Binder design against the toxin YoeB: a phenylalanine, its greasy surroundings and a ring of charge

The most distinctive residue of this site is a phenylalanine on one of the target's helices, whose ring offers a binder a broad nonpolar surface with charged side chains close by. The target is YoeB, a bacterial endoribonuclease best known as the toxin of a toxin–antitoxin pair. The binder is a minibinder of 86 residues. Structures and outcomes alike are computed here; no binding has been measured.

Target, YoeB: MKWKILIEDSAEKDLVRFRRRDRKLYTKCFDLIRDIAKDPRTGIGKPERLRYHAAESWSRRVSEEHRLIYWINSAEQTVIVTSCYSHYGEH
Starting binder: EEISFSFLFNYFGNNDQDEFFSLFDLIKEIFNSDDEESKEKIAKKMKKPVSKYAGKNSDAFTKAIYFIKAMLEDDKLDIVLRVLLA

In silico complex, binder last:
């Protein structure tokens, strides 16, 4: 059973930034998203639930410095990707 | 140059995730290839998934081309477009 993926504008900007600067991180983001669509709570990138969020929010590691942030809408079987560029200094 | 990844996922990825990610795997192979013969061989593998999109509806072919353009840089894009449009 596959989950629907929605990419927010902020995550699109981050993906464009990686495409221009770091192809490995760019392709890693898509590898993570593929795995999220299979099961948003387990898989590669050390999925970790985030506290202090009203929605069921999770992170996966893009690199040591960058995290892919998403939240899960279980009622709609949908995952919303909100960012994937540096949360350095945020977490 | 403003490619919408949310549009690509909503139309291609979410409707046919296996085909979407199979194209992405071929794009990754092109990223890792420096040699023109290897790039041409990989681009030929894209013909079947791209034409399969065209068979589904006319908008799907155009969006597959936009996806490929969004994922690749100019120096690798030319060989892919030559193969796919031939």
């Amino acid at each position: 059973m596959k989950w629907k993926i929605l990419i927010e504008d902020s995550a699109e900007k981050d993906l464009v930034r990686f495409r221009r600067r770091d192809r490995k991180l760019y392709t890693k983001c898509f590898d993570l998203i593929r795995d999220i669509a299979k099961d948003p709570r387990t898989g590669i990138g050390k999925p970790e639930r985030l506290r202090y969020h009203a929605a069921e929010s999770w992170s996966r590691r893009v690199s040591e410095e960058h995290r892919l942030i998403y939240w899960i809408n279980s009622a709609e079987q949908t995952v919303i990707v909100t960012s994937c560029y540096s949360h350095y200094g945020e977490h | 140059e403003e490619i919408s990844f949310s549009f690509l996922f909503n139309y291609f990825g979410n409707n046919d995730q296996d085909e979407f990610f199979s194209l992405f795997d071929l794009i990754k192979e092109i990223f890792n290839s420096d040699d023109e013969e290897s790039k041409e061989k990989i681009a030929k593998k894209m013909k079947k998934p791209v034409s399969k999109y065209a068979g589904k509806n006319s908008d799907a072919f155009t969006k597959a081309i936009y996806f490929i353009k969004a994922m690749l840089e100019d120096d690798k894009l030319d060989i892919v477009l030559r193969v796919l449009l031939a």

The phenylalanine is the target's F30. Around it lie I33, T27 and Y26 on helices and I5 and I7 on a strand. Charge surrounds this patch: K2, K4, R19, R23 and R34 are basic, E12 and D31 acidic. In the starting design, helices 1 and 2 of the binder cover most of the site. The binder's F9 rests on I5, I7, F30 and I33, its F24 on T27 and F30, and its F21 on I33 and R34. Polar contacts frame these rings, among them salt bridges from the binder's D18 to K2, D25 to R34 and K28 to D31. This design is the first incumbent.

Trial 1 combines two mutations in helix 1 of the binder, F5Y and N14W. F5 lies against the target's E12, L15, V16 and Y26, and its backbone hydrogen-bonds to E12. N14 touches K4 and I5, and its side chain hydrogen-bonds to the backbone of I5. The modelled interface deteriorates, and the incumbent stays. Y5 now meets only E12, and W14 has no steady contact with the target. A bulky, mostly nonpolar tryptophan probably cannot replace the small polar asparagine, though the pair does not show how much each mutation costs.

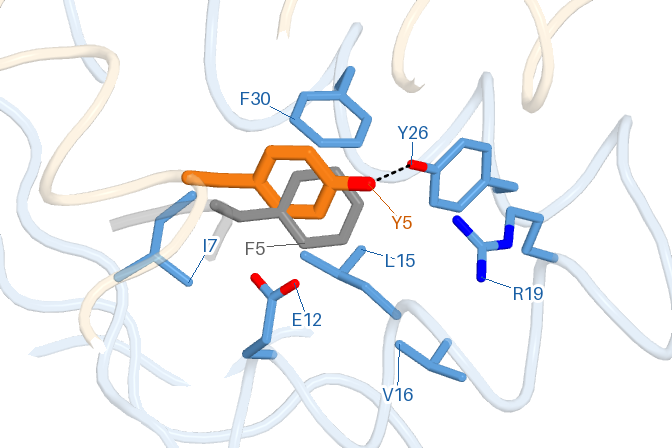
Close-up of F5Y, with the old side chain in gray, the new one in orange and the target's I7, E12, L15, V16, R19, Y26 and F30 in blue. These views use one predicted model apiece and draw its polar contacts as dashes; the text follows the consensus of the predictions, so the two can differ.

Trial 2 pairs N14F with F21Y. N14 makes the contacts with K4 and I5 just described, while F21, in helix 2 of the binder, covers the target's I33 and R34. The calculation strongly disfavors this pair, so the incumbent is unchanged. The model does not settle on a reliable placement, so no new contacts can be read. Phenylalanine lacks the polar group that asparagine uses to bond to I5, which may be part of the cost.

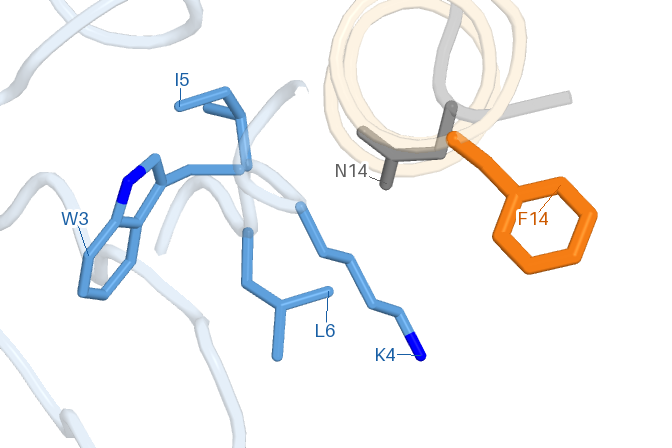
Close-up of N14F, with the target's W3, K4, I5 and L6.

Trial 3 makes one mutation, S6K, in helix 1 of the binder. S6 sits on the target's I7 and hydrogen-bonds to E12 through both its backbone and its side chain. Predicted affinity is about the same, and the incumbent is kept. K6 still touches I7 and E12 and forms a salt bridge with the target's D9, but the hydrogen bonds to E12 are gone. The new charge pairing plausibly offsets that loss.

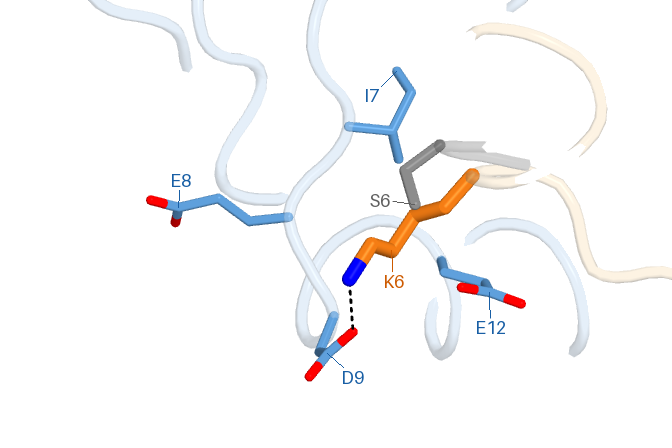
Close-up of S6K, with the target's I7, E8, D9 and E12.

In trial 4 the mutations are F9L, in helix 1, and K28L, in helix 2. F9 fills the space between the target's I5, I7, F30 and I33; K28 touches T27 and pairs with D31, with its like charge close to R34. The double mutant comes out behind in the prediction, and the incumbent stands. Its placement is too uncertain for contacts to be read. Leucine is smaller than phenylalanine at position 9 and uncharged at position 28, so either change could contribute.

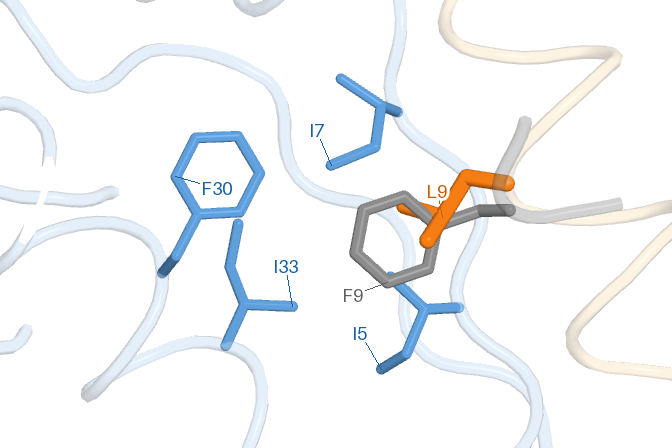
Close-up of F9L, with the target's I5, I7, F30 and I33.

Trial 5 tests position 28 alone, with K28H replacing the lysine that touches T27 and pairs with D31. The mutation is predicted to be harmful, and the incumbent remains. Again the pose is unreliable. Histidine is shorter than lysine and often uncharged, so it is probably a weaker partner for the acidic D31.

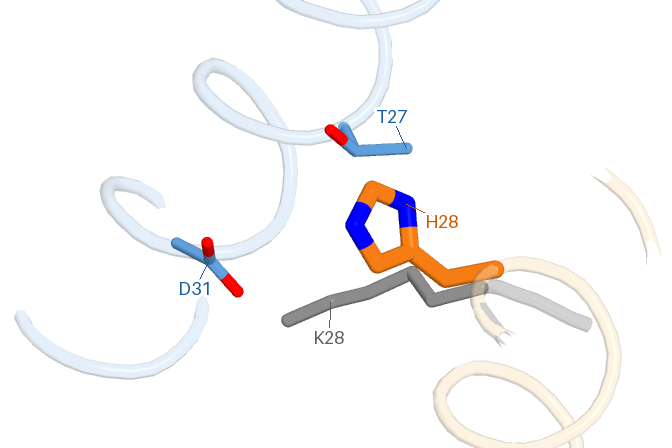
Close-up of K28H, laid onto the earlier design's pose, with the target's T27 and D31.

Trial 6 isolates F21Y, at the position where the phenylalanine covers the target's I33 and R34. It is disfavored by the calculation, and the incumbent holds its place. No trustworthy placement emerges. The only chemical difference is an added hydroxyl, which suggests that a polar group is unwelcome beside I33. Since this change alone does less harm than the pair in trial 2, N14F probably added to the damage there.

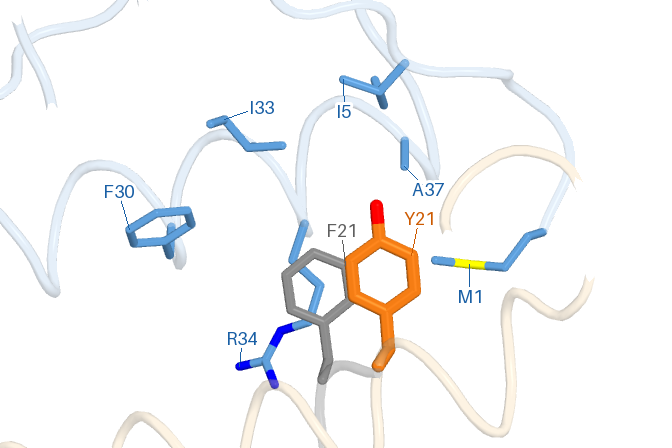
Close-up of F21Y, with the target's M1, I5, F30, I33, R34 and A37.

Trial 7 joins I3A, in the loop before helix 1, to F24N, in helix 2. I3 only grazes the target's E12, whereas F24 lies across T27 and F30. The modelled interface is worse, and the incumbent carries on. A3 has no steady contact, N24 keeps F30 but loses T27, and the binder's D25 now sits near D31, acid beside acid. A small polar asparagine likely covers this nonpolar patch less well than a phenylalanine, although the pair leaves that unproven.

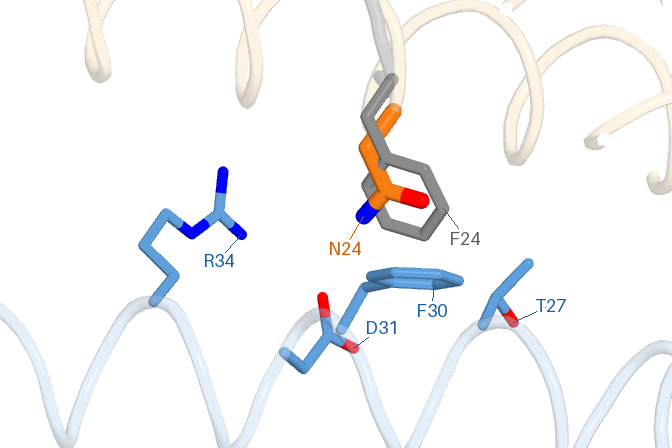
Close-up of F24N, with the target's T27, F30, D31 and R34.

Trial 8 changes N14T and F24K together. The first removes the asparagine that bonds to the backbone of I5, the second the ring over T27 and F30. Predicted affinity is much lower, leaving the incumbent as it was. The model gives no dependable pose. Placing a charged lysine over a nonpolar patch is a likely cost, but the two effects cannot be separated here.

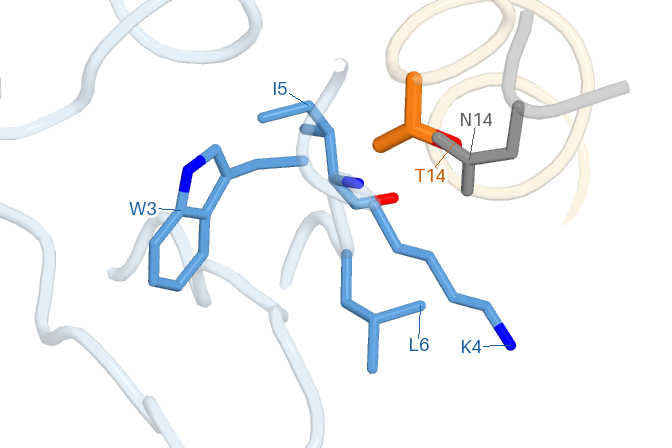
Close-up of N14T, laid onto the earlier design's pose, with the target's W3, K4, I5 and L6.

Trial 9 is N10E, a single mutation in helix 1 of the binder, where N10 rests against the target's L6. The modelled interface improves greatly, and this mutant becomes the incumbent. Oddly, E10 has no steady contact with the target. Elsewhere, the backbone of the binder's M71 gains a hydrogen bond to Y26, while S6 loses its side-chain bond to E12. These small exchanges do not explain so large a gain.

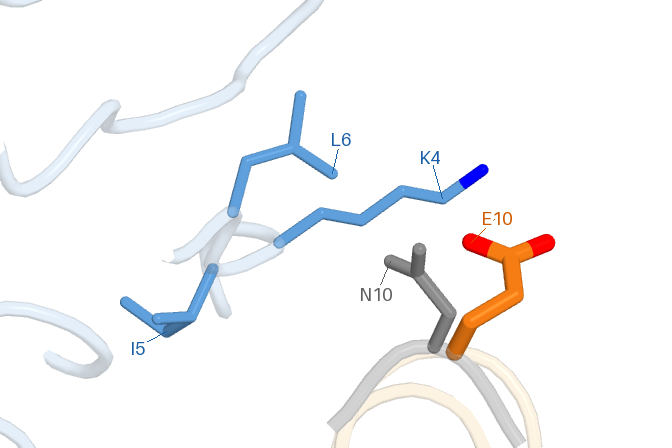
Close-up of N10E, with the target's K4, I5 and L6.

Trial 10 puts F21A and K28R into the new incumbent. F21 still covers I33 and R34, and K28 still touches T27 and pairs with D31. The pair falls far behind in the prediction, and the incumbent stays. No confident contacts can be reported. Arginine keeps the positive charge, while alanine gives up nearly all of the ring's nonpolar surface, so the loss at position 21 may weigh more, but this trial cannot settle it.

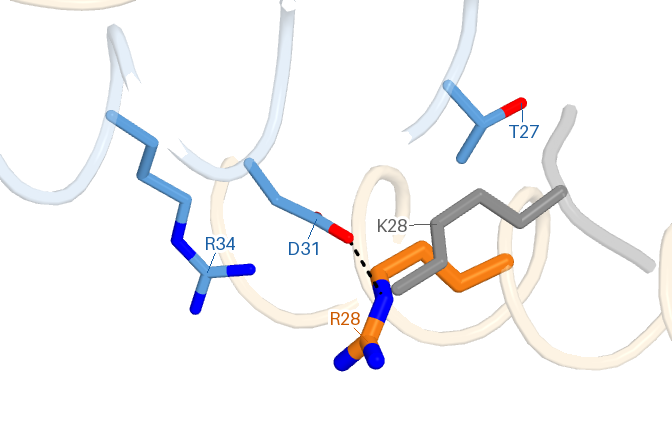
Close-up of K28R, with the target's T27, D31 and R34.

Trial 11 brings F5Y back, this time with K76E in helix 5. In the incumbent, F5 lies against the target's I7, E12, L15, Y26 and F30 and bonds to E12 through its backbone; K76 sits near R23, positive beside positive. The double mutant is favored by the calculation and is carried forward. Y5 keeps all of those contacts and adds a hydrogen bond to Y26, while E76 forms a salt bridge with R23. Turning a repulsion into an attraction is a plausible reason for the gain, but the share owed to each mutation is unknown.

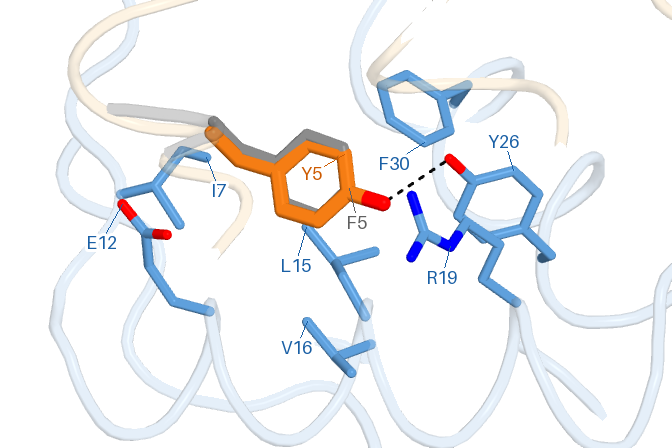
Close-up of F5Y, with the target's I7, E12, L15, V16, R19, Y26 and F30.

Trial 12 alters two neighbors in helix 2, F21L and F24Q. Here F21 covers I33 and R34, and F24 covers T27 and F30. The result is predicted to be very harmful, and the incumbent is retained. The whole pose shifts: L21 only skims R34, Q24 only skims D31 and R34, and Y5 loses its backbone bond to E12. Losing two aromatic rings at once probably strips the patch around F30 of much of its cover.

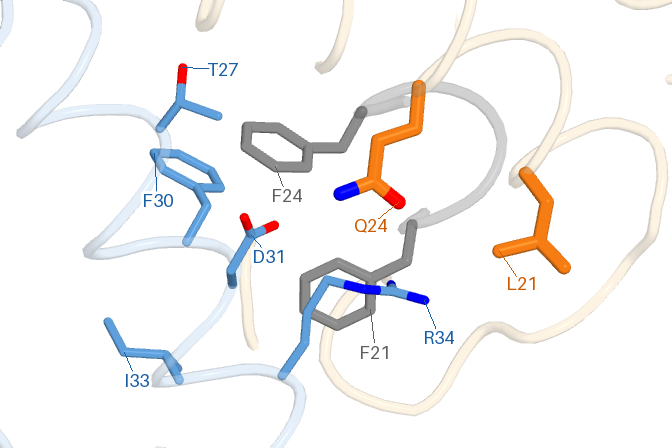
Close-up of F24Q and F21L, with the target's T27, F30, D31, I33 and R34.

Trial 13 is S6A. In the incumbent, S6 touches the target's I7 and bonds to E12 through its backbone. The mutation is predicted to be harmless, with no real change either way, so the incumbent stays. A6 keeps the backbone bond but no longer touches I7, and the binder's S4 loses its hydrogen bond to E12. A backbone bond does not need the serine's hydroxyl, which may be why so little changes.

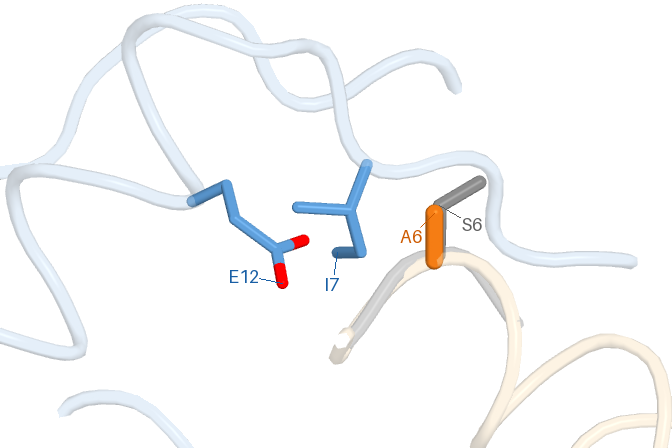
Close-up of S6A, with the target's I7 and E12.

Trial 14 combines F31Y, in helix 2, with V83I, in helix 5. F31 lies against the target's R23, Y26 and T27; V83 has no steady contact with the target. The pair comes out ahead in the prediction and becomes the incumbent. Y31 now touches only R23, and I83 still meets nothing on the target. Other residues gain contacts: I3 reaches R19, F24 reaches D31 and F67 reaches F30. The improvement may come from this resettling, but the contacts do not say which mutation drives it.

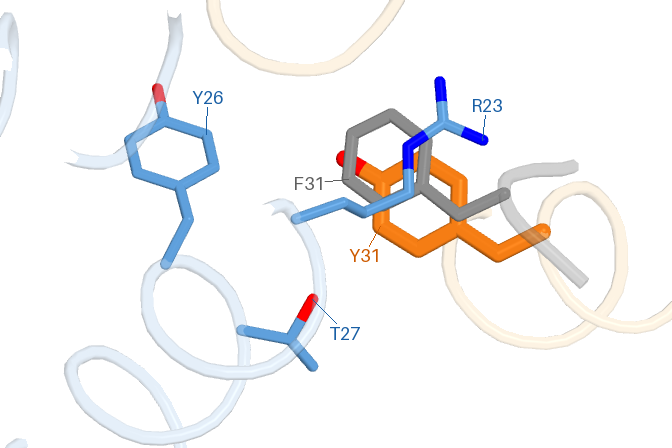
Close-up of F31Y, with the target's R23, Y26 and T27.

Trial 15 pairs S6K with M71T, in helix 4. S6 bonds to E12 through both backbone and side chain, and M71 lies against Y26 and F30. Predicted affinity is lower, and the incumbent is unchanged. K6 keeps its backbone bond to E12 and gains a salt bridge with the target's D9, while T71 touches Y26 but no longer F30. As S6K alone was close to neutral in an earlier background, the smaller, more polar threonine is the likelier burden.

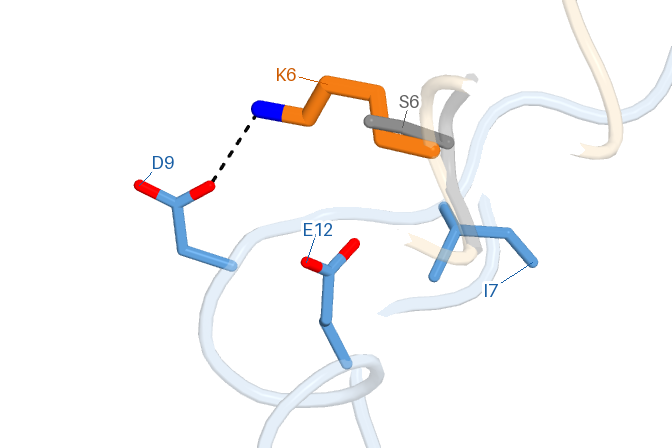
Close-up of S6K, with the target's I7, D9 and E12.

Trial 16 tests N14T by itself, replacing the asparagine that touches K4 and I5 and bonds to the backbone of I5. The modelled interface deteriorates badly, and the incumbent stays. T14 has no steady contact, and the pose shifts: Y5 loses I7 and its backbone bond to E12, while the binder's F7 moves against both residues. Q17 now bonds to the backbone of I5, but that evidently does not make up the difference. Threonine, though polar, lacks asparagine's amide, which may be what this spot requires.

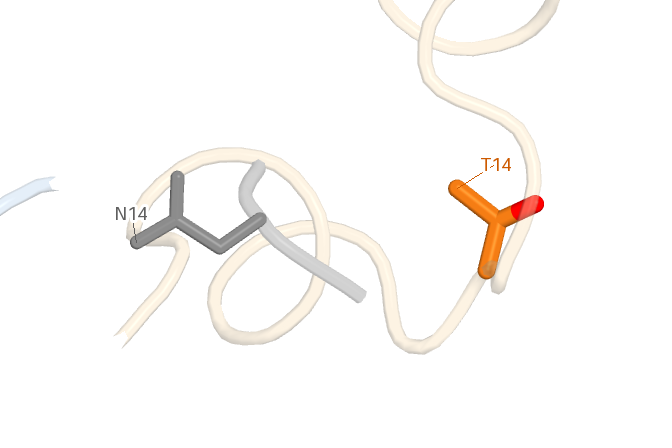
Close-up of N14T, with the old binder laid onto the new pose and no target residue close enough to be drawn.

Trial 17 sets F24K beside K63G, in helix 4. F24 now touches T27, F30, D31 and R34, whereas K63 has no steady contact with the target. The calculation disfavors the pair heavily, and the incumbent is kept. K24 still touches F30 and gains a salt bridge with D31, but it also brings its positive charge close to R34. One new charge pair probably cannot repay the lost ring, though a contribution from K63G is not excluded.

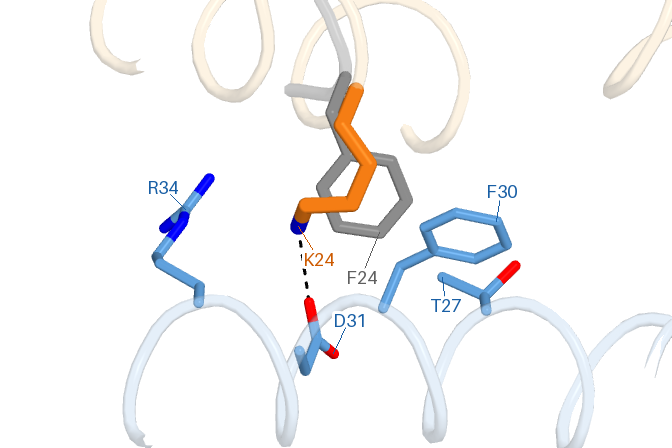
Close-up of F24K, with the target's T27, F30, D31 and R34.

The best design overall is therefore the one from trial 14, carrying F5Y, N10E, F31Y, K76E and V83I. Its modelled interface is far better than that of the starting design.

Final binder: EEISYSFLFEYFGNNDQDEFFSLFDLIKEIYNSDDEESKEKIAKKMKKPVSKYAGKNSDAFTKAIYFIKAMLEDDELDIVLRILLA

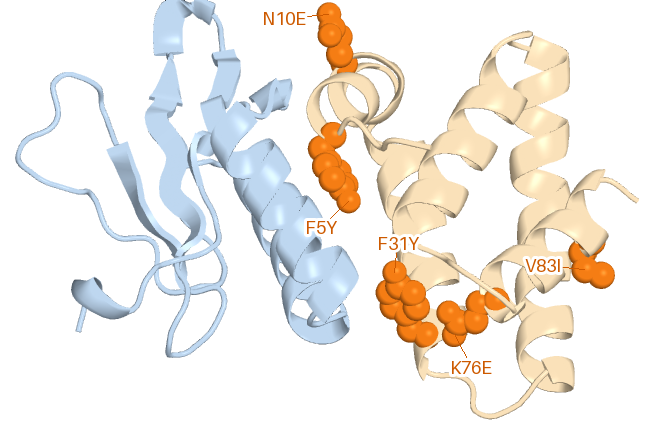
The whole final complex, with the target in pale blue, the binder in pale orange and the side chains that differ from the start as orange spheres.

What the predictions favor for this target is, first, a nonpolar, largely aromatic cover over F30, I33 and T27. Binder positions 9, 21 and 24 provide it, each with a phenylalanine. At position 21 even tyrosine alone is harmful, and the pairs containing leucine or alanine there do worse still. At position 24, asparagine, glutamine and lysine all appear in losing pairs, so the case against polar replacements is consistent but never isolated. The case for phenylalanine at position 9 rests on a single losing pair. Methionine at position 71 seems to help in the same way, again on the evidence of one pair.

Position 14 needs its asparagine: threonine alone is very harmful, and tryptophan and phenylalanine fail in pairs. Position 28 favors lysine opposite D31, with histidine alone predicted to be worse and the losses with leucine and arginine shared with a partner. Near R23, an acid at position 76 makes better sense than a base, although its gain arrived together with F5Y. Tyrosine at position 5 does well in that pair but not beside N14W, so its own value stays open, as does that of tyrosine at position 31. Position 6 is forgiving, accepting alanine or lysine with little change. Glutamate at position 10 brings a large predicted gain that its contacts do not explain, so it is worth keeping without drawing a general rule from it. The things to avoid are polar or shrunken side chains over the F30 patch, any replacement of the asparagine that holds the backbone of I5, and positive charge set against the target's arginines without an acid to balance it.